The target is the TrfB transcriptional repressor protein domain-containing protein from Hahella.

Target sequence: MTEEQFRIAISGMELAESNRIIAHDLLVKHVRRKLIVRRTGLSNTRIGQIEKNVLANYAKRLEALGLVRVEVLVSPENVAQVRAMEELDRFPAYSEQGTEDETLEAATS

Starting binder sequence: SDEEDDDYMTIEIVVDEEAEDDEEFREMMRMIREYIREQLREAIKRGKKKLRVRLWLPPRNAERFLRL

This is the structural model for those sequences.
């Protein structure tokens, strides 16, 4: 999340200051949960709940704007597929290692 | 693993404007794809293994995206 996205996400939430700091570390600064557990003494499950609650509130705000969510998991192995999406149009059968991001003239659009 | 949330960085991408036509949609997707590549590099630099992208789109644009 950006700082602005985070501000929107926590808007109208009842968050203790410590939980706000934890959520900011997780979502904005991308601090590892292990470090947050170590700093706070909270369980990994509790920290996960804090993150989940903020993300759920953000989702609620965006759904109210009429937006829908698409989730994509990206790794070094499949990042070429992400690059080629527009050119391939759709290709569930052609998800190789994705080292080459060209050529699949499947459907022009 | 039981610590899977530490294996990836999560980002939120919001596109709250509809593309006027196919050309605008393709340009939006190109920009999103480039941003995703940059964020994956940043995630790897932070010691993460993967990037989880939560992409928020108008319904028509999301439908076109999911045809992948």

Every structure and change in binding described here is computed, not measured.

## Mutant 1

Which way does predicted affinity move with threonine in place of the binder's Asp2, phenylalanine in place of Met29 and tyrosine in place of Leu51? Sharply downward. Leu51 pairs its backbone with target Val74, while the other two scarcely meet the target. The mutant has no reliable pose, and no mutation can be singled out.

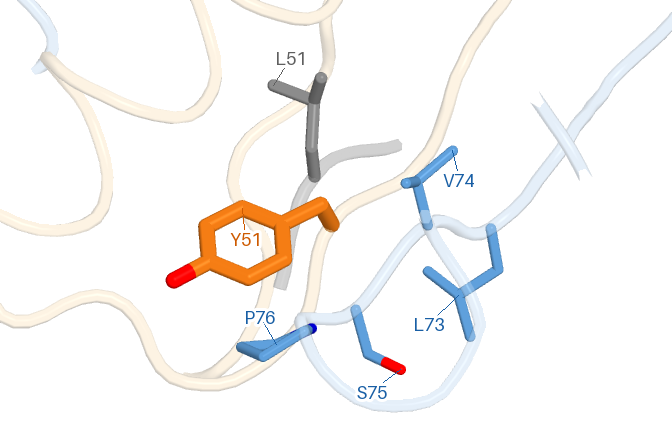
Tyrosine in place of Leu51 near target Leu73 and Val74, with the old side chain gray, the new orange and target residues blue. Only one of the repeated predictions is pictured each time, with dashes for its possible hydrogen bonds; the text follows the consensus of the predictions, so the two can differ.

## Mutant 2

Does modelled binding drop with phenylalanine in place of both Arg30 and Lys50, and alanine in place of Leu55? Yes, steeply. Originally, Arg30 forms a salt bridge with target Glu86, Lys50 rests on target Leu73, and Leu55 packs and backbone-pairs with target Val70. No dependable complex emerges to show which change matters.

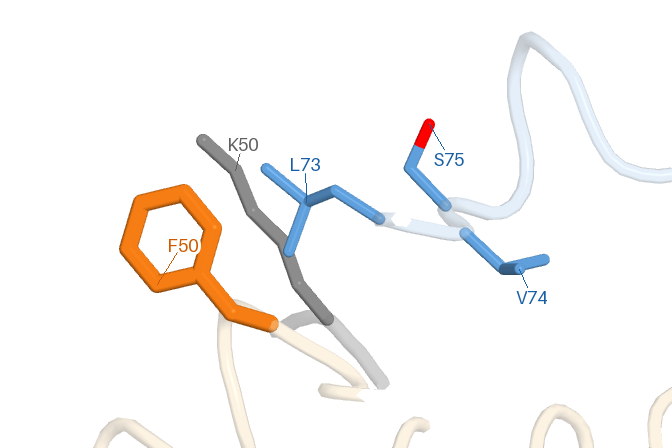
Phenylalanine in place of Lys50, near target Leu73.

## Mutant 3

Will glutamine in place of Asp6, tryptophan in place of Met29 and lysine in place of Gly47 strengthen predicted binding? No, it weakens greatly, leaving the pose uncertain. Asp6 and Gly47 both hydrogen-bond through their backbones to target Arg32, so disturbing those loops may contribute.

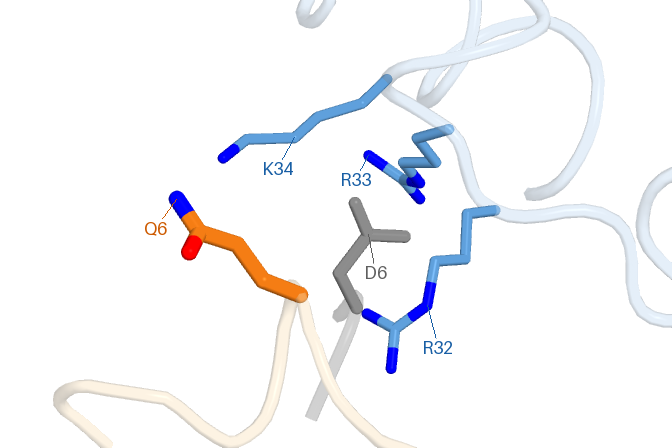
Glutamine in place of Asp6, near target Arg32, Arg33 and Lys34.

## Mutant 4

Where does alanine in place of Glu12 send predicted affinity? Far down. Glu12, on the first strand, lies against target Met1 and Tyr58 and makes a backbone hydrogen bond to target Gln5. Alanine keeps no steady contact and the binder shifts, suggesting that a methyl group is too short here.

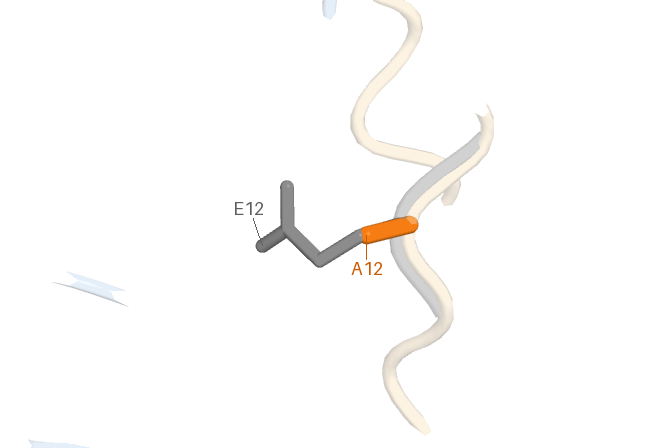
Alanine in place of Glu12, with no target residue near enough to draw.

## Mutant 5

Does computed binding fall with tyrosine in place of both Met9 and Val53, and threonine in place of Glu12? Yes, heavily, with no trustworthy pose. In the current lead, Met9 touches target His30 and Val53 backbone-pairs with target Val72. Shortening residue 12 may hurt again, though either tyrosine could be responsible.

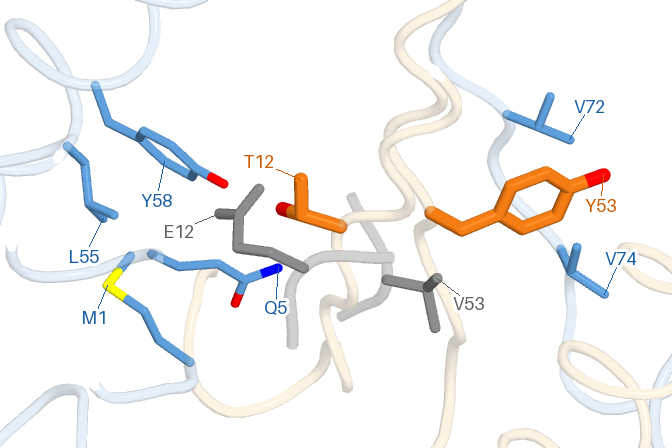
Tyrosine in place of Val53 and threonine in place of Glu12, with target Val72 and Tyr58.

## Mutant 6

Will glutamate in place of Asp2 tighten modelled binding? No, it stays about the same, although the pose moves. Asp2 only grazes target Asn44 and glutamate finds no lasting partner, so this loop position seems to contribute little.

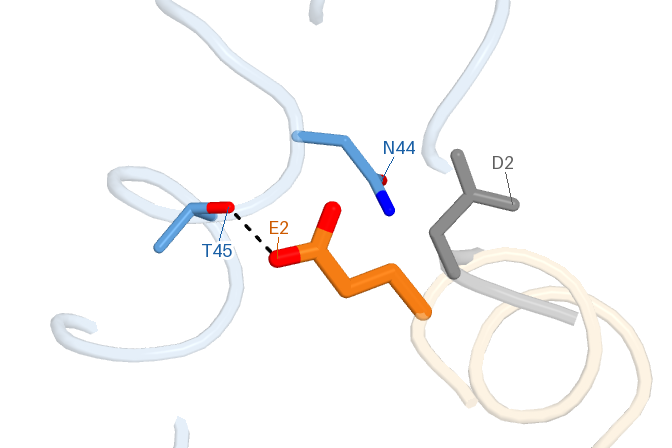
Glutamate in place of Asp2, near target Asn44 and Thr45.

## Mutant 7

How does predicted affinity respond to aspartate in place of Lys50, phenylalanine in place of Leu51 and lysine in place of Leu57? It plunges, and no credible pose remains. Leu51 and Leu57 pair with the backbone of target Val74 and Val68. Altering both ends of this second strand may unsettle the pairing.

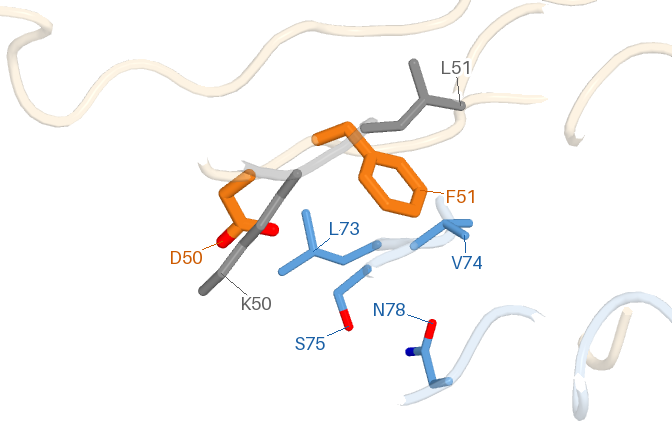
Phenylalanine in place of Leu51 and aspartate in place of Lys50, near target Leu73 and Val74.

## Mutant 8

Does modelled binding drop with arginine in place of Lys48? No, it climbs greatly, and this mutant becomes the current lead. The loop lysine merely sits near the like charge of target Arg32. Arginine packs against that residue and hydrogen-bonds to the backbone of target His30. Its flat guanidinium group can stack and donate hydrogen bonds, which plausibly outweighs the repulsion.

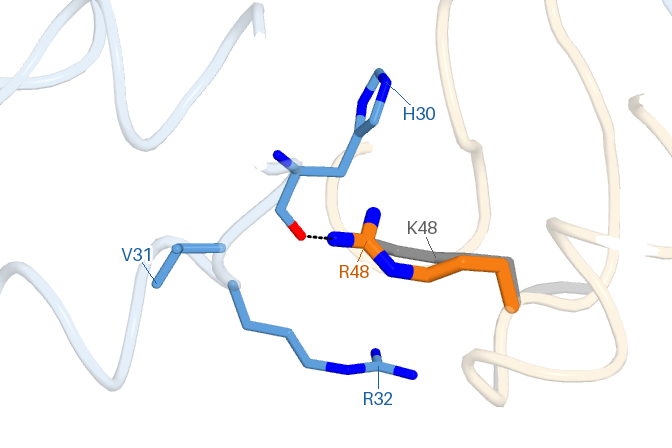
Arginine in place of Lys48, beside target His30 and Arg32.

## Mutant 9

Will methionine in place of Val14, glutamate in place of Gly47 and glutamine in place of Arg48 strengthen predicted binding? No, it is much weaker. Methionine adds target Ile8 and Leu67 to valine's contact with target Leu62. However, residue 47 loses its hydrogen bond to target Arg32, and glutamine holds none of arginine's contacts, probably the costlier changes.

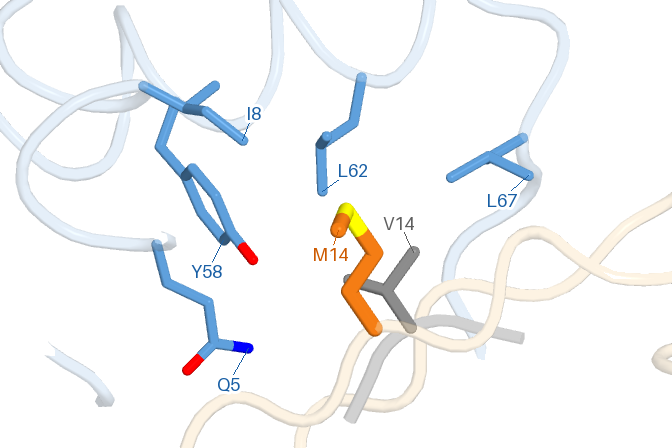
Methionine in place of Val14, among target Ile8, Leu62 and Leu67.

## Mutant 10

Which way does computed affinity go with arginine in place of Asp6, methionine in place of Arg26 and tyrosine in place of Leu57? Downward. Residue 6 loses its hydrogen bond to target Arg33, and residue 26 stays peripheral. Tyrosine adds packing on target Val68 and Val70, but the binder shifts and its Phe65 leaves target Val70 and Val72.

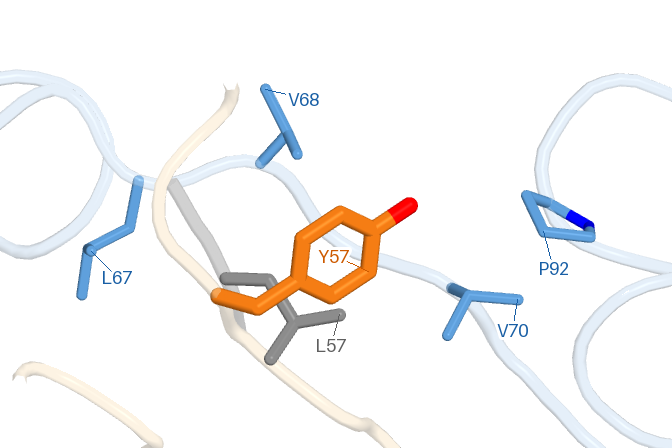
Tyrosine in place of Leu57, beside target Val68 and Val70.

## Mutant 11

Does predicted binding suffer with glutamate in place of Asp5, lysine in place of Asp16 and methionine in place of Arg46? No, it holds steady. Residue 5 loses a salt bridge to target Arg33, and residue 46 a hydrogen bond to target Lys29, while residue 16 remains marginal. Those bonds appear dispensable, unless other changes compensate.

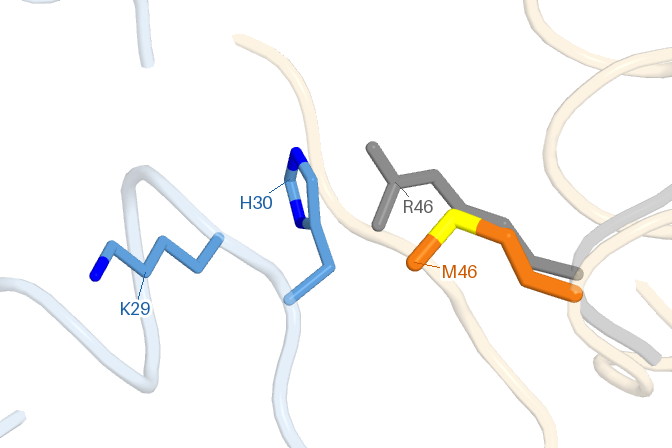
Methionine in place of Arg46, near target Lys29 and His30.

## Mutant 12

Will glutamate in place of Asp6, valine in place of Arg54 and lysine in place of Pro58 strengthen modelled binding? Yes, and all three enter the current lead. The longer Glu6 gains a salt bridge to target Arg32. Valine still packs on target Arg69 without the like charge, though the salt bridge to target Glu71 goes. Lysine, like proline, touches target Leu67, and binder Pro59 and Ala62 settle on target Val68. The credit cannot be divided.

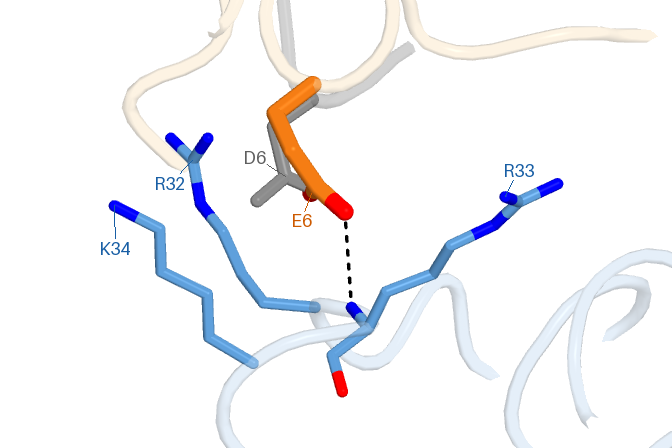
Glutamate in place of Asp6, near target Arg32, Arg33 and Lys34.

## Mutant 13

Where does glutamate in place of Leu57 take predicted affinity? Far lower. The backbone bond to target Val68 survives, but binder Ala62 loses contact with that valine. A charge probably suits these nonpolar surroundings poorly.

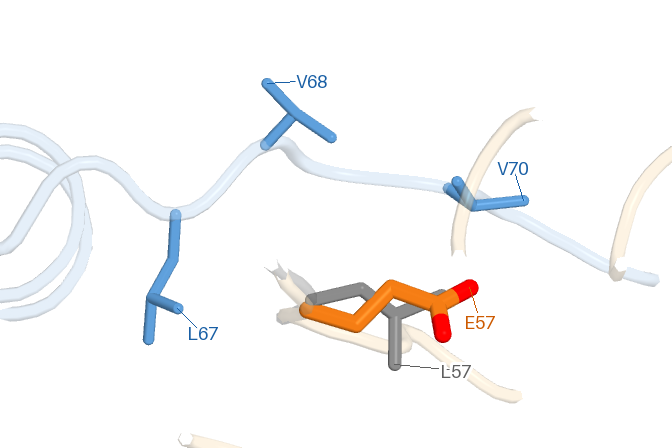
Glutamate in place of Leu57, near target Val68 and Val70.

## Mutant 14

Does computed binding drop with arginine in place of Glu6 and isoleucine in place of both Met28 and Val53? Yes, sharply, and the pose shifts. Arg6 gives up both bonds to target Arg32 and lies against target Lys34. Residue 28 still has no steady contact, and residue 53 keeps its pairing. Charge reversal beside a basic patch is a plausible, unisolated cause.

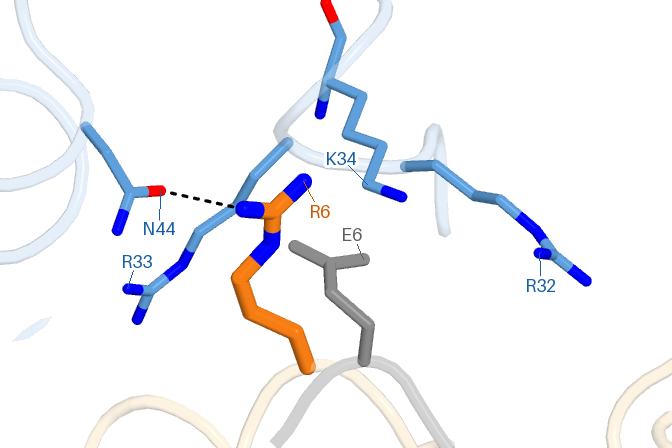
Arginine in place of Glu6, near target Arg32 and Lys34.

## Mutant 15

Will phenylalanine in place of Glu12 improve predicted binding? No, it is about as strong. The ring keeps glutamate's contacts and adds target Leu55, while binder Pro59 and Ala62 leave target Val68. Given the alanine result, reach seems to matter more than charge here.

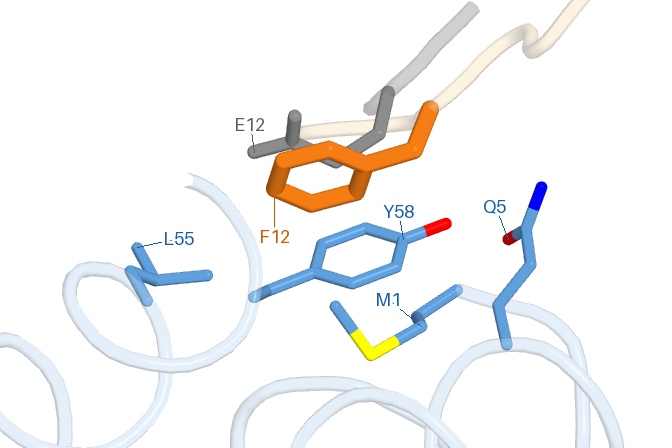
Phenylalanine in place of Glu12, among target Met1, Leu55 and Tyr58.

## Mutant 16

Which way does methionine in place of Arg46, on its own, move modelled affinity? Neither way appreciably, though the pose shifts. This helix position keeps its packing on target His30 and loses the hydrogen bond to target Lys29, which again looks expendable.

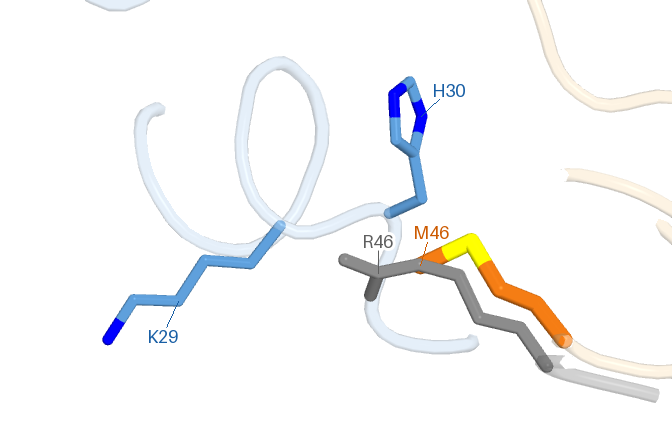
Methionine in place of Arg46, beside target Lys29 and His30.

## Mutant 17

Does predicted binding fall with aspartate in place of Arg48? Yes, steeply. Aspartate forms a salt bridge with target Arg32, but loses the packing on it and the hydrogen bond to target His30, and the binder moves. Opposite charges apparently cannot replace arginine's fit.

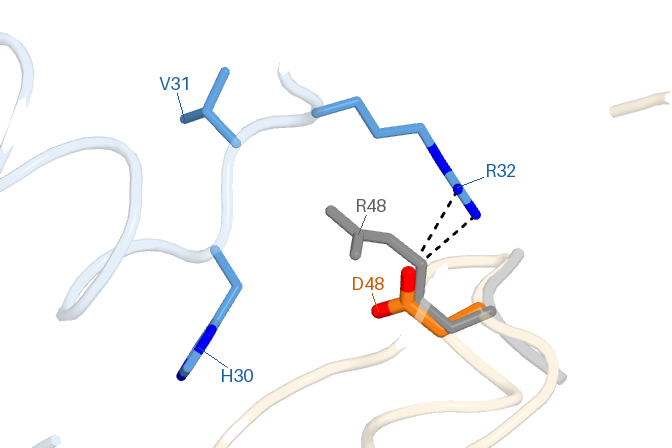
Aspartate in place of Arg48, near target His30 and Arg32.

## Mutant 18

Will valine in place of Ile36 strengthen computed binding? No, it is roughly unchanged. Both branched side chains reach from the first helix to target Val74, so isoleucine's extra carbon seems unnecessary.

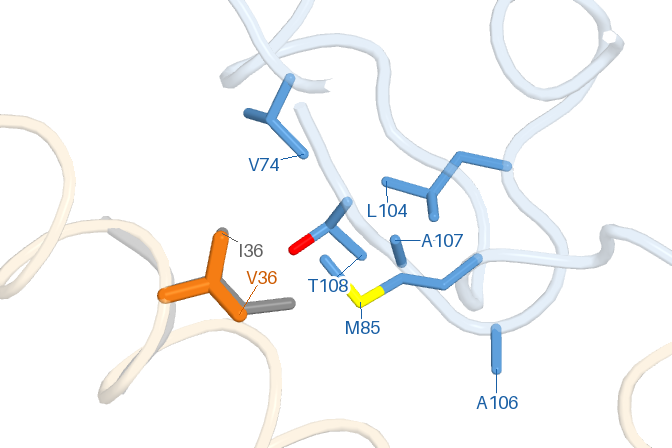
Valine in place of Ile36, near target Val74.

## What the predictions favor

The best design is mutant 12, predicted to bind far better than the start. It carries arginine in place of Lys48, glutamate in place of Asp6, valine in place of Arg54 and lysine in place of Pro58.

Final sequence: SDEEDEDYMTIEIVVDEEAEDDEEFREMMRMIREYIREQLREAIKRGRKKLRVVLWLKPRNAERFLRL

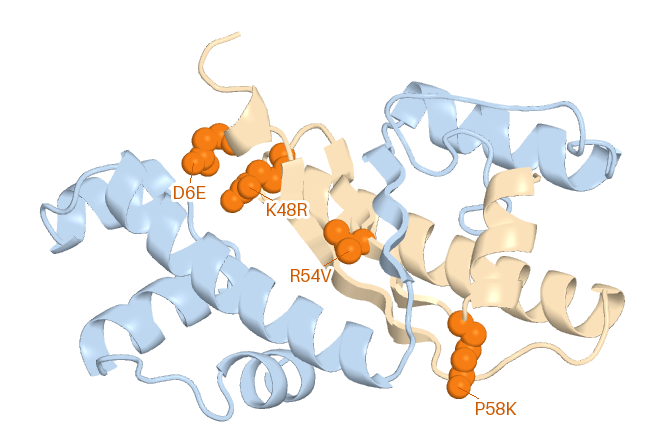
The final complex, with the target pale blue, the binder pale orange and changed side chains as orange spheres.

The predictions favor a binder strand whose residues 51, 53, 55 and 57 pair with target Val74, Val72, Val70 and Val68. Its side chains are nonpolar, with Trp56, never mutated, spreading across target Leu62, Leu67 and their neighbors. Around target His30 and Arg32, they favor binder Arg48 most clearly, alongside Gly47 and an acidic residue 6. Binder position 12 appears to need a sizeable side chain reaching target Met1 and Tyr58, while positions 2, 36 and 46 tolerate the replacements tried.

They disfavor alanine at binder position 12, aspartate at 48 and glutamate at 57. Arginine at 6 and aromatic rings at 51, 53 or 57 also look risky, though these appear only alongside other mutations.